Reading a nanobody interface, one mutation at a time

The target is a nuclear transport factor 2 family protein from Nocardia, and the sequence used here may be just one domain of it.

Target sequence: SELGFSTRAVHAGFDPEGRGHRGRDAIAAFWDKAIAATESIEFLFGDSFACGSEVAFTGLIRSTLGGHVIDAEGVFTYRVDEAGKIAALRAYWEVDRAMKTARPA

The site spans several strands, neighbouring loops and a stretch of helix. It offers hydrophobic side chains, including the target's Trp31, Phe43, Phe45, Tyr78 and Ile86, along with backbone groups available for hydrogen bonding. The binder is a nanobody of 113 residues, with three binding loops called CDR1, CDR2 and CDR3.

Starting design: DVQLVESGGGLVQPGGSLRLSCAASESNVDGNLVAWYRQGPGEQRELVAVIPFQVLLMYADSVKGRFTISRDNAKNMVYLLMSNLRPEDTAVYYCNRGFYKPWGQGTQVTVSS

Folding the sequences together gives this model.
Amino acid sequence: SELGFSTRAVHAGFDPEGRGHRGRDAIAAFWDKAIAATESIEFLFGDSFACGSEVAFTGLIRSTLGGHVIDAEGVFTYRVDEAGKIAALRAYWEVDRAMKTARPA
Amino acid sequence: DVQLVESGGGLVQPGGSLRLSCAASESNVDGNLVAWYRQGPGEQRELVAVIPFQVLLMYADSVKGRFTISRDNAKNMVYLLMSNLRPEDTAVYYCNRGFYKPWGQGTQVTVSS
Repeated sequence: SELGFSTRAVHAGFDPEGRGHRGRDAIAAFWDKAIAATESIEFLFGDSFACGSEVAFTGLIRSTLGGHVIDAEGVFTYRVDEAGKIAALRAYWEVDRAMKTARPA
Repeated sequence: DVQLVESGGGLVQPGGSLRLSCAASESNVDGNLVAWYRQGPGEQRELVAVIPFQVLLMYADSVKGRFTISRDNAKNMVYLLMSNLRPEDTAVYYCNRGFYKPWGQGTQVTVSS
């Protein structure tokens, strides 16, 4: 299916090693692999804060993989272009904190 | 900006279900990111669910496990399936193609206590 990223979108911080991805195809490939490697992924947010075309969320990404649930708590930011497509998507979280949340599904 | 049109609201009993629909006025112009908000009586508008792309669905903690956002690209439609509704879910529900603009007329959901 079509993804709602601009052709020059930036995607950073979601890889545990902090590596980024640029462009619609690279970002789509990352998420296709993430879905294939997991049983489920969802984002649960607490607060959101918007300024212009940018928004920040507090919350967590909950992943189920290898029979375990892991919560990556952090700050997640999006910038949206005039067409409503994602121009930037960033995640700020700590791997060691997330791994401490691991528990059986 | 393209105007989104909300529909599907109504009166339901607690524990009931409703499916809200969000349609773009122009085909495929706003098929990518859609956010659902709600505003209860005397309350500020709050974000409840976002579908930025098919694979990373976003939900407020208050609706986790009860609301499901989805998209039908063939129909250029986004849906919000609300189940196990509670009186506190009573609100006017809005969809938009971003996080802050623009607002349509909304669709009223009333959950009788």

Residues are numbered sequentially along each chain, not by an antibody scheme. Every structure and binding effect described here is computed rather than measured. Each variant mutates the binder and is compared with the working design, meaning the best one found up to that point.

We begin in CDR2 with glutamine 54 to glycine. The glutamine only grazes the target's Ser1 and Leu3. The variant ranks far worse, and no reliable bound arrangement emerges. Such faint contacts do not explain the loss, but glycine makes a backbone more flexible, so the loop may hold its shape less well.

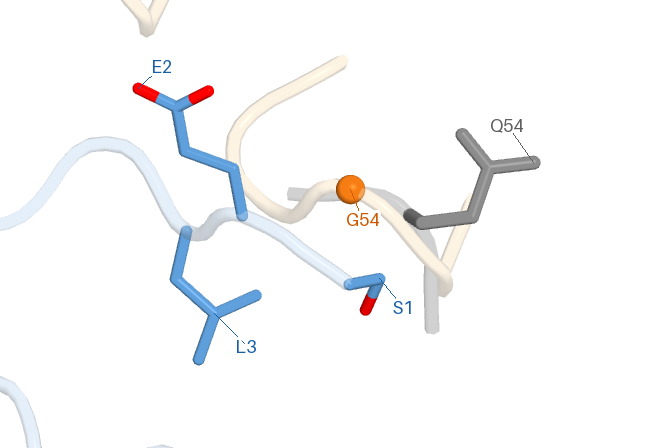
Glutamine 54 to glycine beside target Ser1, Glu2 and Leu3, with the old side chain in gray, the new one in orange and target residues in blue. Each close-up shows one of several predicted models, with close polar atoms joined by dashes; a bond that most other predictions lack is treated as absent in the text.

Next is leucine 57 to isoleucine, also in CDR2, where the leucine makes a backbone hydrogen bond with the target's Phe43. Computed binding goes down sharply. The binder can no longer be placed with confidence, and the contacts give no reason, since isoleucine offers the same backbone groups.

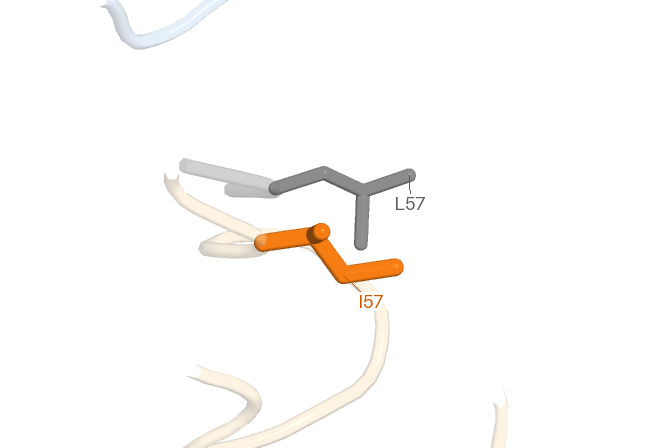
Leucine 57 to isoleucine, with no target residue near enough to be drawn.

Now take phenylalanine 53 to leucine. This CDR2 ring rests among the target's Leu3, Phe5, Trp31 and Ile86. Predicted binding is much weaker, again without a dependable model of the complex. Leucine is hydrophobic too, but it is smaller and lacks a flat aromatic face, so it probably fills this pocket less well.

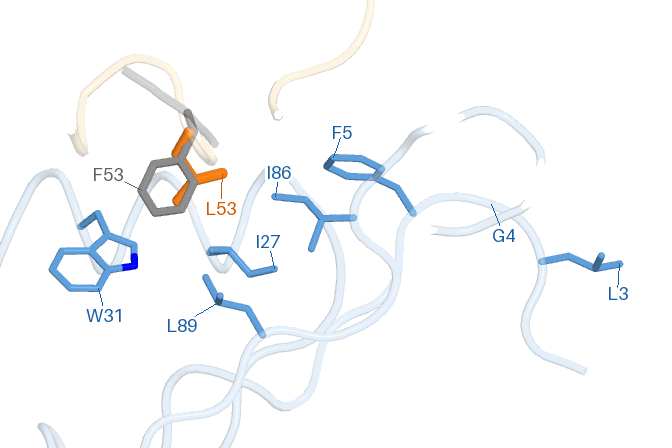
Phenylalanine 53 to leucine among target Leu3, Phe5, Trp31, Ile86 and Leu89.

The following variant pairs leucine 33 to isoleucine in CDR1 with proline 52 to glutamine in CDR2. The leucine lies against the target's Ile86 and the proline against its Tyr78. The pair ranks far worse, and its placement is uncertain. Altered branching at 33 could spoil the fit, as could a flexible polar residue at 52, and we cannot separate the two. The starting design remains the working design.

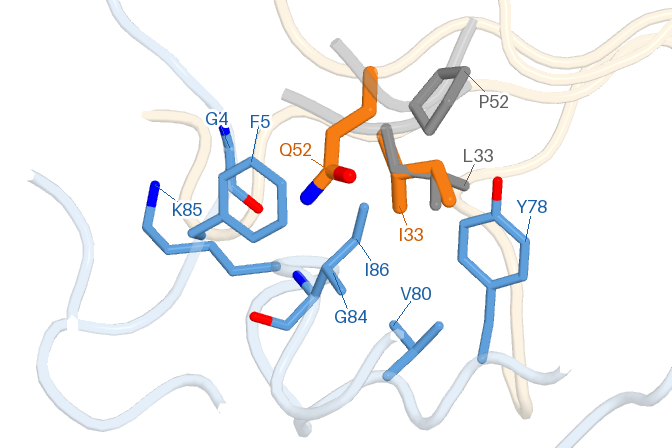
Leucine 33 to isoleucine and proline 52 to glutamine, laid onto the earlier design's pose near target Tyr78, Val80 and Ile86.

Consider valine 55 to proline in CDR2 together with tyrosine 100 to histidine in CDR3. The valine touches the target's Ile35, and the tyrosine its Gly52 and Ser53. The modelled interaction gets stronger, and both mutations enter the working design. Pro55 still meets the target's Ile35, while His100 keeps only its Ser53. Elsewhere, binder Leu33 gains the target's Tyr78, while binder Asn32 and Leu56 lose its Lys85 and Trp31, respectively. Proline may steady CDR2, or the smaller histidine may sit more easily against the target's loop. This variant alone cannot tell us which.

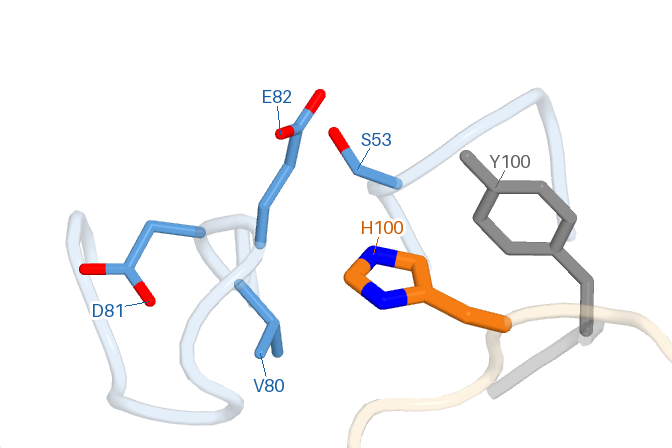
Tyrosine 100 to histidine near target Ser53, Val80, Asp81 and Glu82, with the old binder laid onto the new pose.

Proline 55 to valine then restores the original residue at the contact with the target's Ile35. Predicted binding is about the same, so Pro55 stays. The valine touches the target's Trp31 as well as Ile35, and binder Leu56 picks up its Trp31, Phe43 and Ile61, with no clear benefit. Since the proline is dispensable, His100 is the likely source of the previous gain.

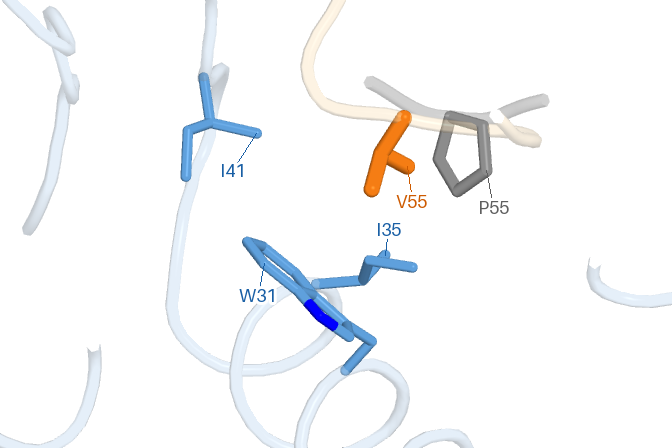
Proline 55 to valine beside target Trp31, Ile35 and Ile41.

Another variant combines leucine 33 to threonine with tyrosine 59 to tryptophan. Leu33 now lies on the target's Tyr78 and makes a backbone hydrogen bond with its Gly84. Tyr59, in CDR2, pairs through its backbone with the target's Phe43 and Phe45. Computed binding drops steeply, and no convincing complex forms. Threonine may offer too little hydrophobic surface, or the bulky tryptophan may disturb the backbone pairing.

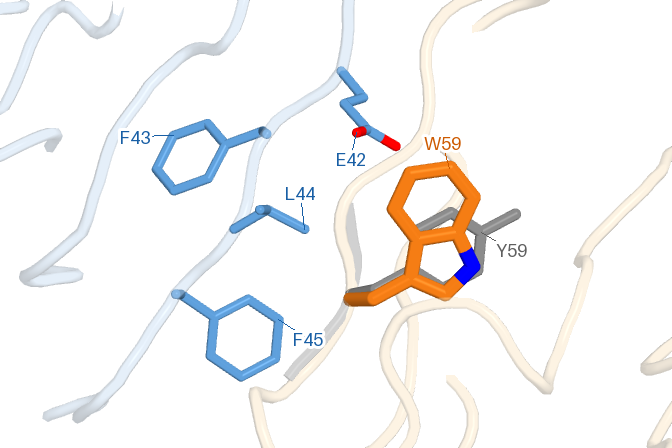
Tyrosine 59 to tryptophan, laid onto the earlier design's pose beside target Glu42, Phe43, Leu44 and Phe45.

In CDR1 we turn to asparagine 32 to threonine. The asparagine hydrogen bonds to the backbone of the target's Ala83 and touches its Gly84. This variant ranks better, and Thr32 joins the working design. The threonine keeps the Gly84 contact but gives up the hydrogen bond, so the contacts do not account for the gain. Its compact, branched side chain may help CDR1 settle against the target's loop.

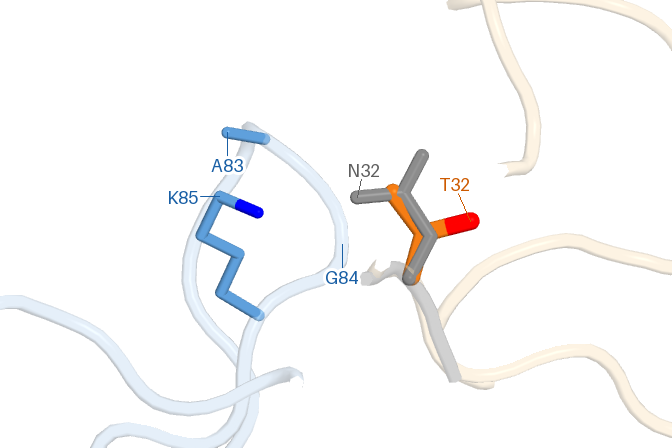
Asparagine 32 to threonine beside target Ala83, Gly84 and Lys85.

Next, proline 55 to valine is combined with methionine 58 to isoleucine, both in CDR2. The proline touches the target's Ile35, and the methionine sits in an aromatic cluster formed by its Phe43, Phe45, Phe57 and Tyr78. The modelled interaction gets weaker. Ile58 reaches the same rings and Val55 adds the target's Trp31, but among other shifts binder Phe99 loses the target's Phe57. Valine 55 made little difference earlier, so suspicion falls on isoleucine, which may adapt to the rings less well than the long, flexible methionine.

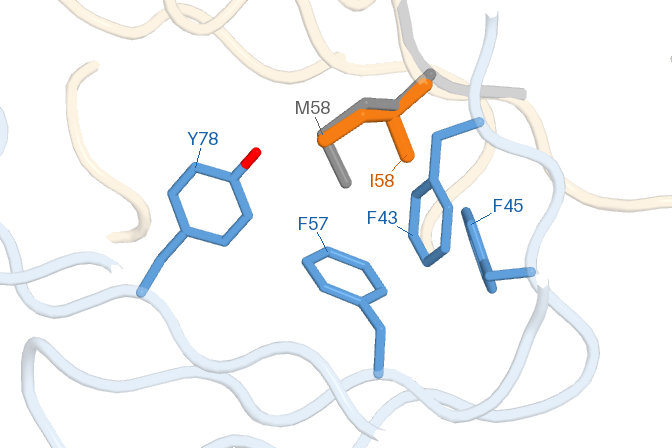
Methionine 58 to isoleucine among target Phe43, Phe45, Phe57 and Tyr78.

Histidine 100 to lysine changes the CDR3 residue that rests on the target's Ser53. Computed binding is essentially unchanged, and His100 is retained. The lysine keeps that contact, hydrogen bonds to the backbone of the target's Asp81 and forms a salt bridge with its Glu82. Such bonds may merely repay the cost of shedding water and immobilising a long side chain.

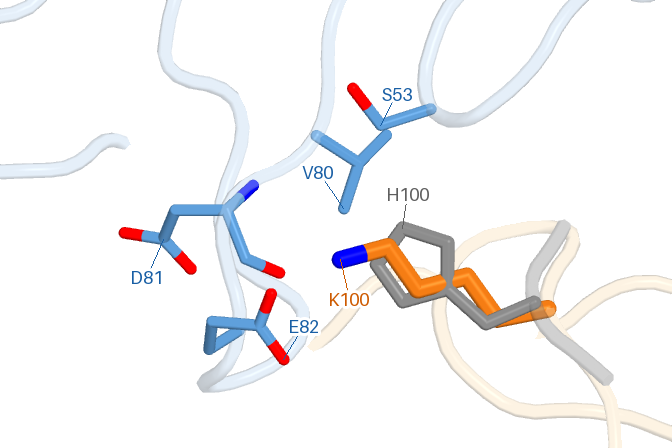
Histidine 100 to lysine near target Ser53, Asp81 and Glu82.

Leucine 33 to serine acts alone on the residue that lies against the target's Tyr78 and bonds to its Gly84 backbone. Predicted binding is far weaker. Serine preserves the backbone bond but loses Tyr78, while binder Leu56 and Phe99 lose the target's Glu42 and Phe57, respectively. Here the side chain evidently matters. A need for leucine's hydrophobic reach and shape would also fit the earlier variants carrying isoleucine or threonine, although each had a second mutation.

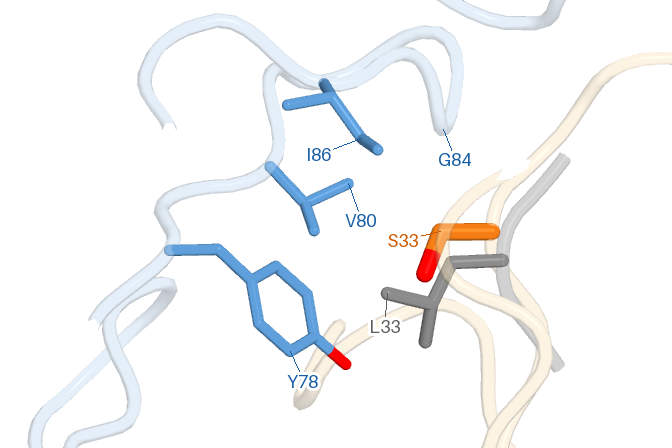
Leucine 33 to serine near target Tyr78, Val80, Gly84 and Ile86.

Now phenylalanine 53 to tyrosine accompanies histidine 100 to methionine. The phenylalanine's pocket by this stage includes the target's Leu89 alongside Leu3, Phe5, Trp31 and Ile86, and the histidine touches its Ser53. The variant ranks worse. Tyr53 hydrogen bonds to the target's Trp31 but loses its Leu89, and Met100 trades its Ser53 for Glu82. Binder Leu33 and Pro52 both come off the target's Tyr78. A hydroxyl in a hydrophobic pocket may displace the loop, though the methionine could equally be responsible.

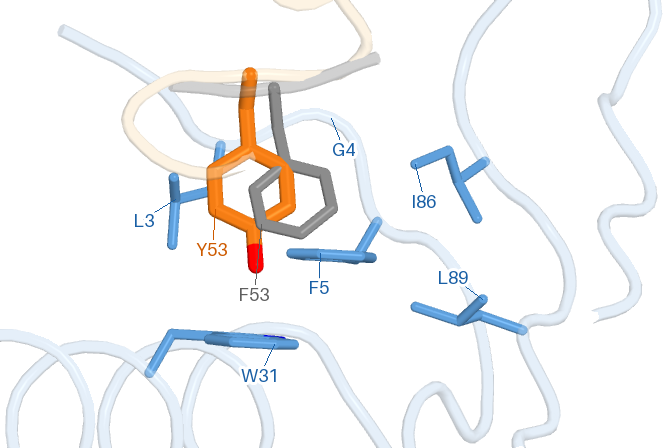
Phenylalanine 53 to tyrosine among target Leu3, Phe5, Trp31, Ile86 and Leu89.

Phenylalanine 53 to leucine is then tried alone, replacing the ring in that same pocket of the current working design. Computed binding goes down, less severely than it did in the starting design. This time we can inspect the complex: leucine keeps the target's Leu3, Phe5 and Trp31 but no longer reaches its Ile86 or Leu89. That supports the idea of an underfilled pocket.

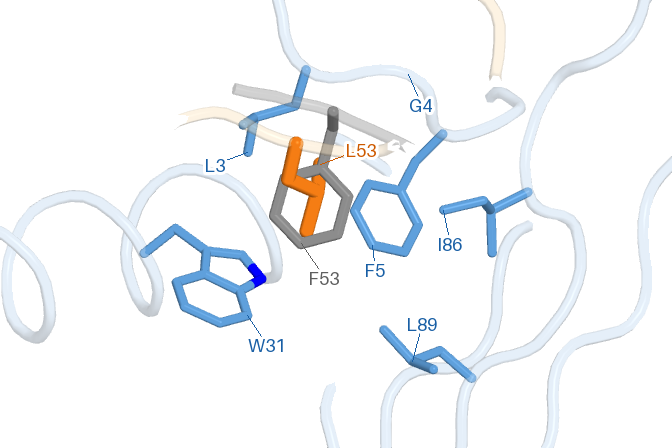
Phenylalanine 53 to leucine, surrounded by target Leu3, Phe5, Trp31, Ile86 and Leu89.

Proline 55 to glycine removes the ring that touches the target's Ile35. The variant ranks about level with the working design, which keeps its proline. Glycine only brushes the target's Ile35 and Ile41. With proline, valine and glycine all comparable, neither packing nor rigidity seems to count for much at this position.

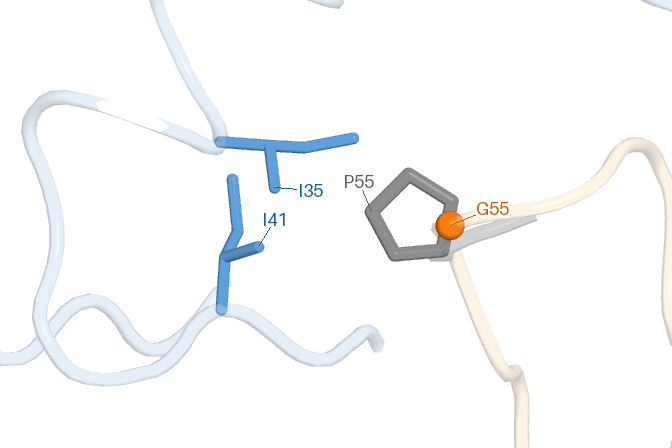
Proline 55 to glycine beside target Ile35 and Ile41.

Phenylalanine 53 to leucine also appears together with leucine 57 to glycine, changing both the pocket residue and a backbone partner of the target's Phe43. The modelled interaction gets much weaker. Gly57 keeps the backbone bond, but Leu53 now only skims the target's Ile27 and Trp31. CDR1 contacts rearrange, and binder Phe99 loses the target's Val80. The loss exceeds that from leucine 53 alone, which suggests that Leu57 helps position CDR2 in a way that neither glycine nor isoleucine reproduces.

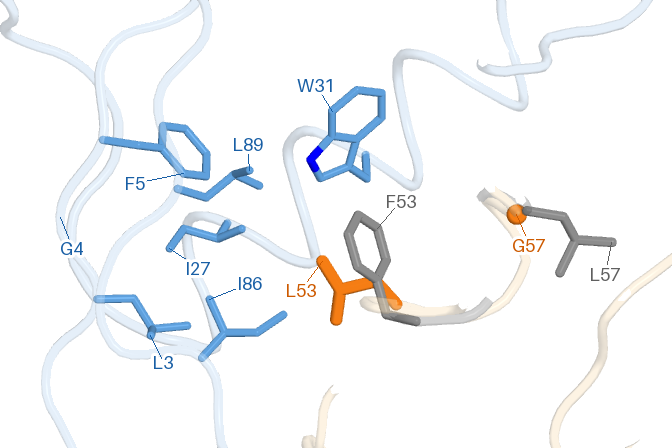
Phenylalanine 53 to leucine and leucine 57 to glycine, with target Leu3, Phe5, Ile27, Trp31 and Ile86.

Take leucine 56 to aspartate in CDR2 with glycine 98 to alanine in CDR3. The leucine lies against the target's Glu42, and the glycine makes slight contact with its Val80. The result ranks far worse, with no trustworthy placement of the binder. Aspartate may be repelled by the glutamate, or alanine's methyl group may crowd CDR3, and either could be the cause.

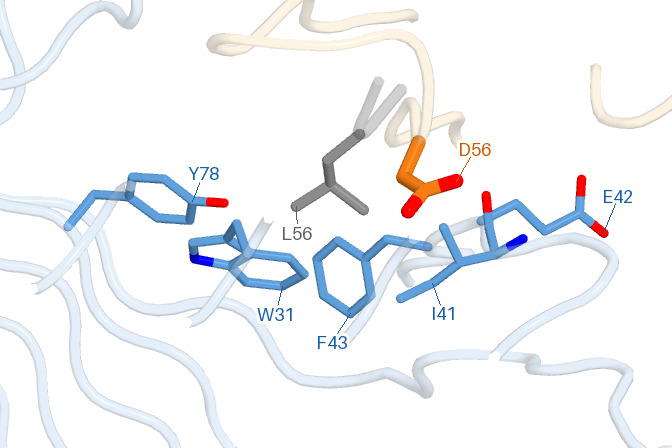
Leucine 56 to aspartate, laid onto the earlier design's pose near target Trp31, Ile41, Glu42 and Phe43.

The best design overall carries asparagine 32 to threonine, valine 55 to proline and tyrosine 100 to histidine. It ranks far better than the starting design, and its predicted interface is moderately confident.

Final design: DVQLVESGGGLVQPGGSLRLSCAASESNVDGTLVAWYRQGPGEQRELVAVIPFQPLLMYADSVKGRFTISRDNAKNMVYLLMSNLRPEDTAVYYCNRGFHKPWGQGTQVTVSS

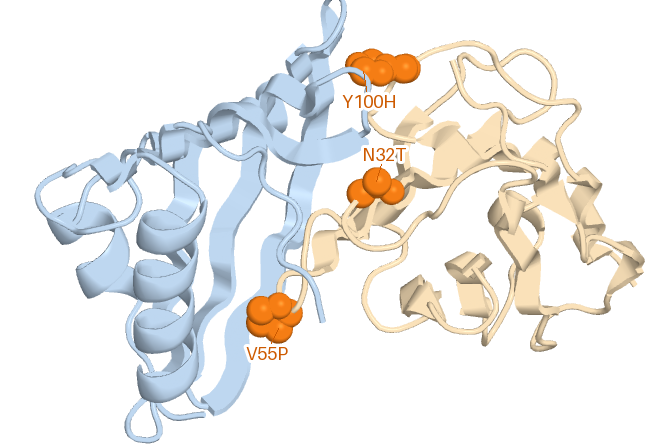
The whole final complex, with the target in pale blue, the binder in pale orange and the side chains that differ from the start as orange spheres.

What does this target want from a binder? The predictions favor backbone pairing of binder residues 57, 59 and 61 with the target's Phe43 and Phe45, flanked by well-fitted hydrophobic side chains. They favor phenylalanine at 53 for the pocket around the target's Trp31, leucine at 33 against its Tyr78 and, less directly, methionine at 58 in its aromatic cluster. Binder Leu47 and Phe99 also rest on the target's hydrophobic surface, but neither is tested. Beside the target's loops, threonine is preferred to asparagine at 32, and histidine or lysine suits 100. Position 55 is tolerant.

The predictions argue against shrinking Leu33 or Phe53, and against replacing Gln54 or Leu57 merely because their side chains seem idle. An acidic residue at 56 is suspect, though it is never tried alone. Added hydrogen bonds and salt bridges bring no clear computed gain here, so preserving the hydrophobic fit and the shape of CDR2 comes first.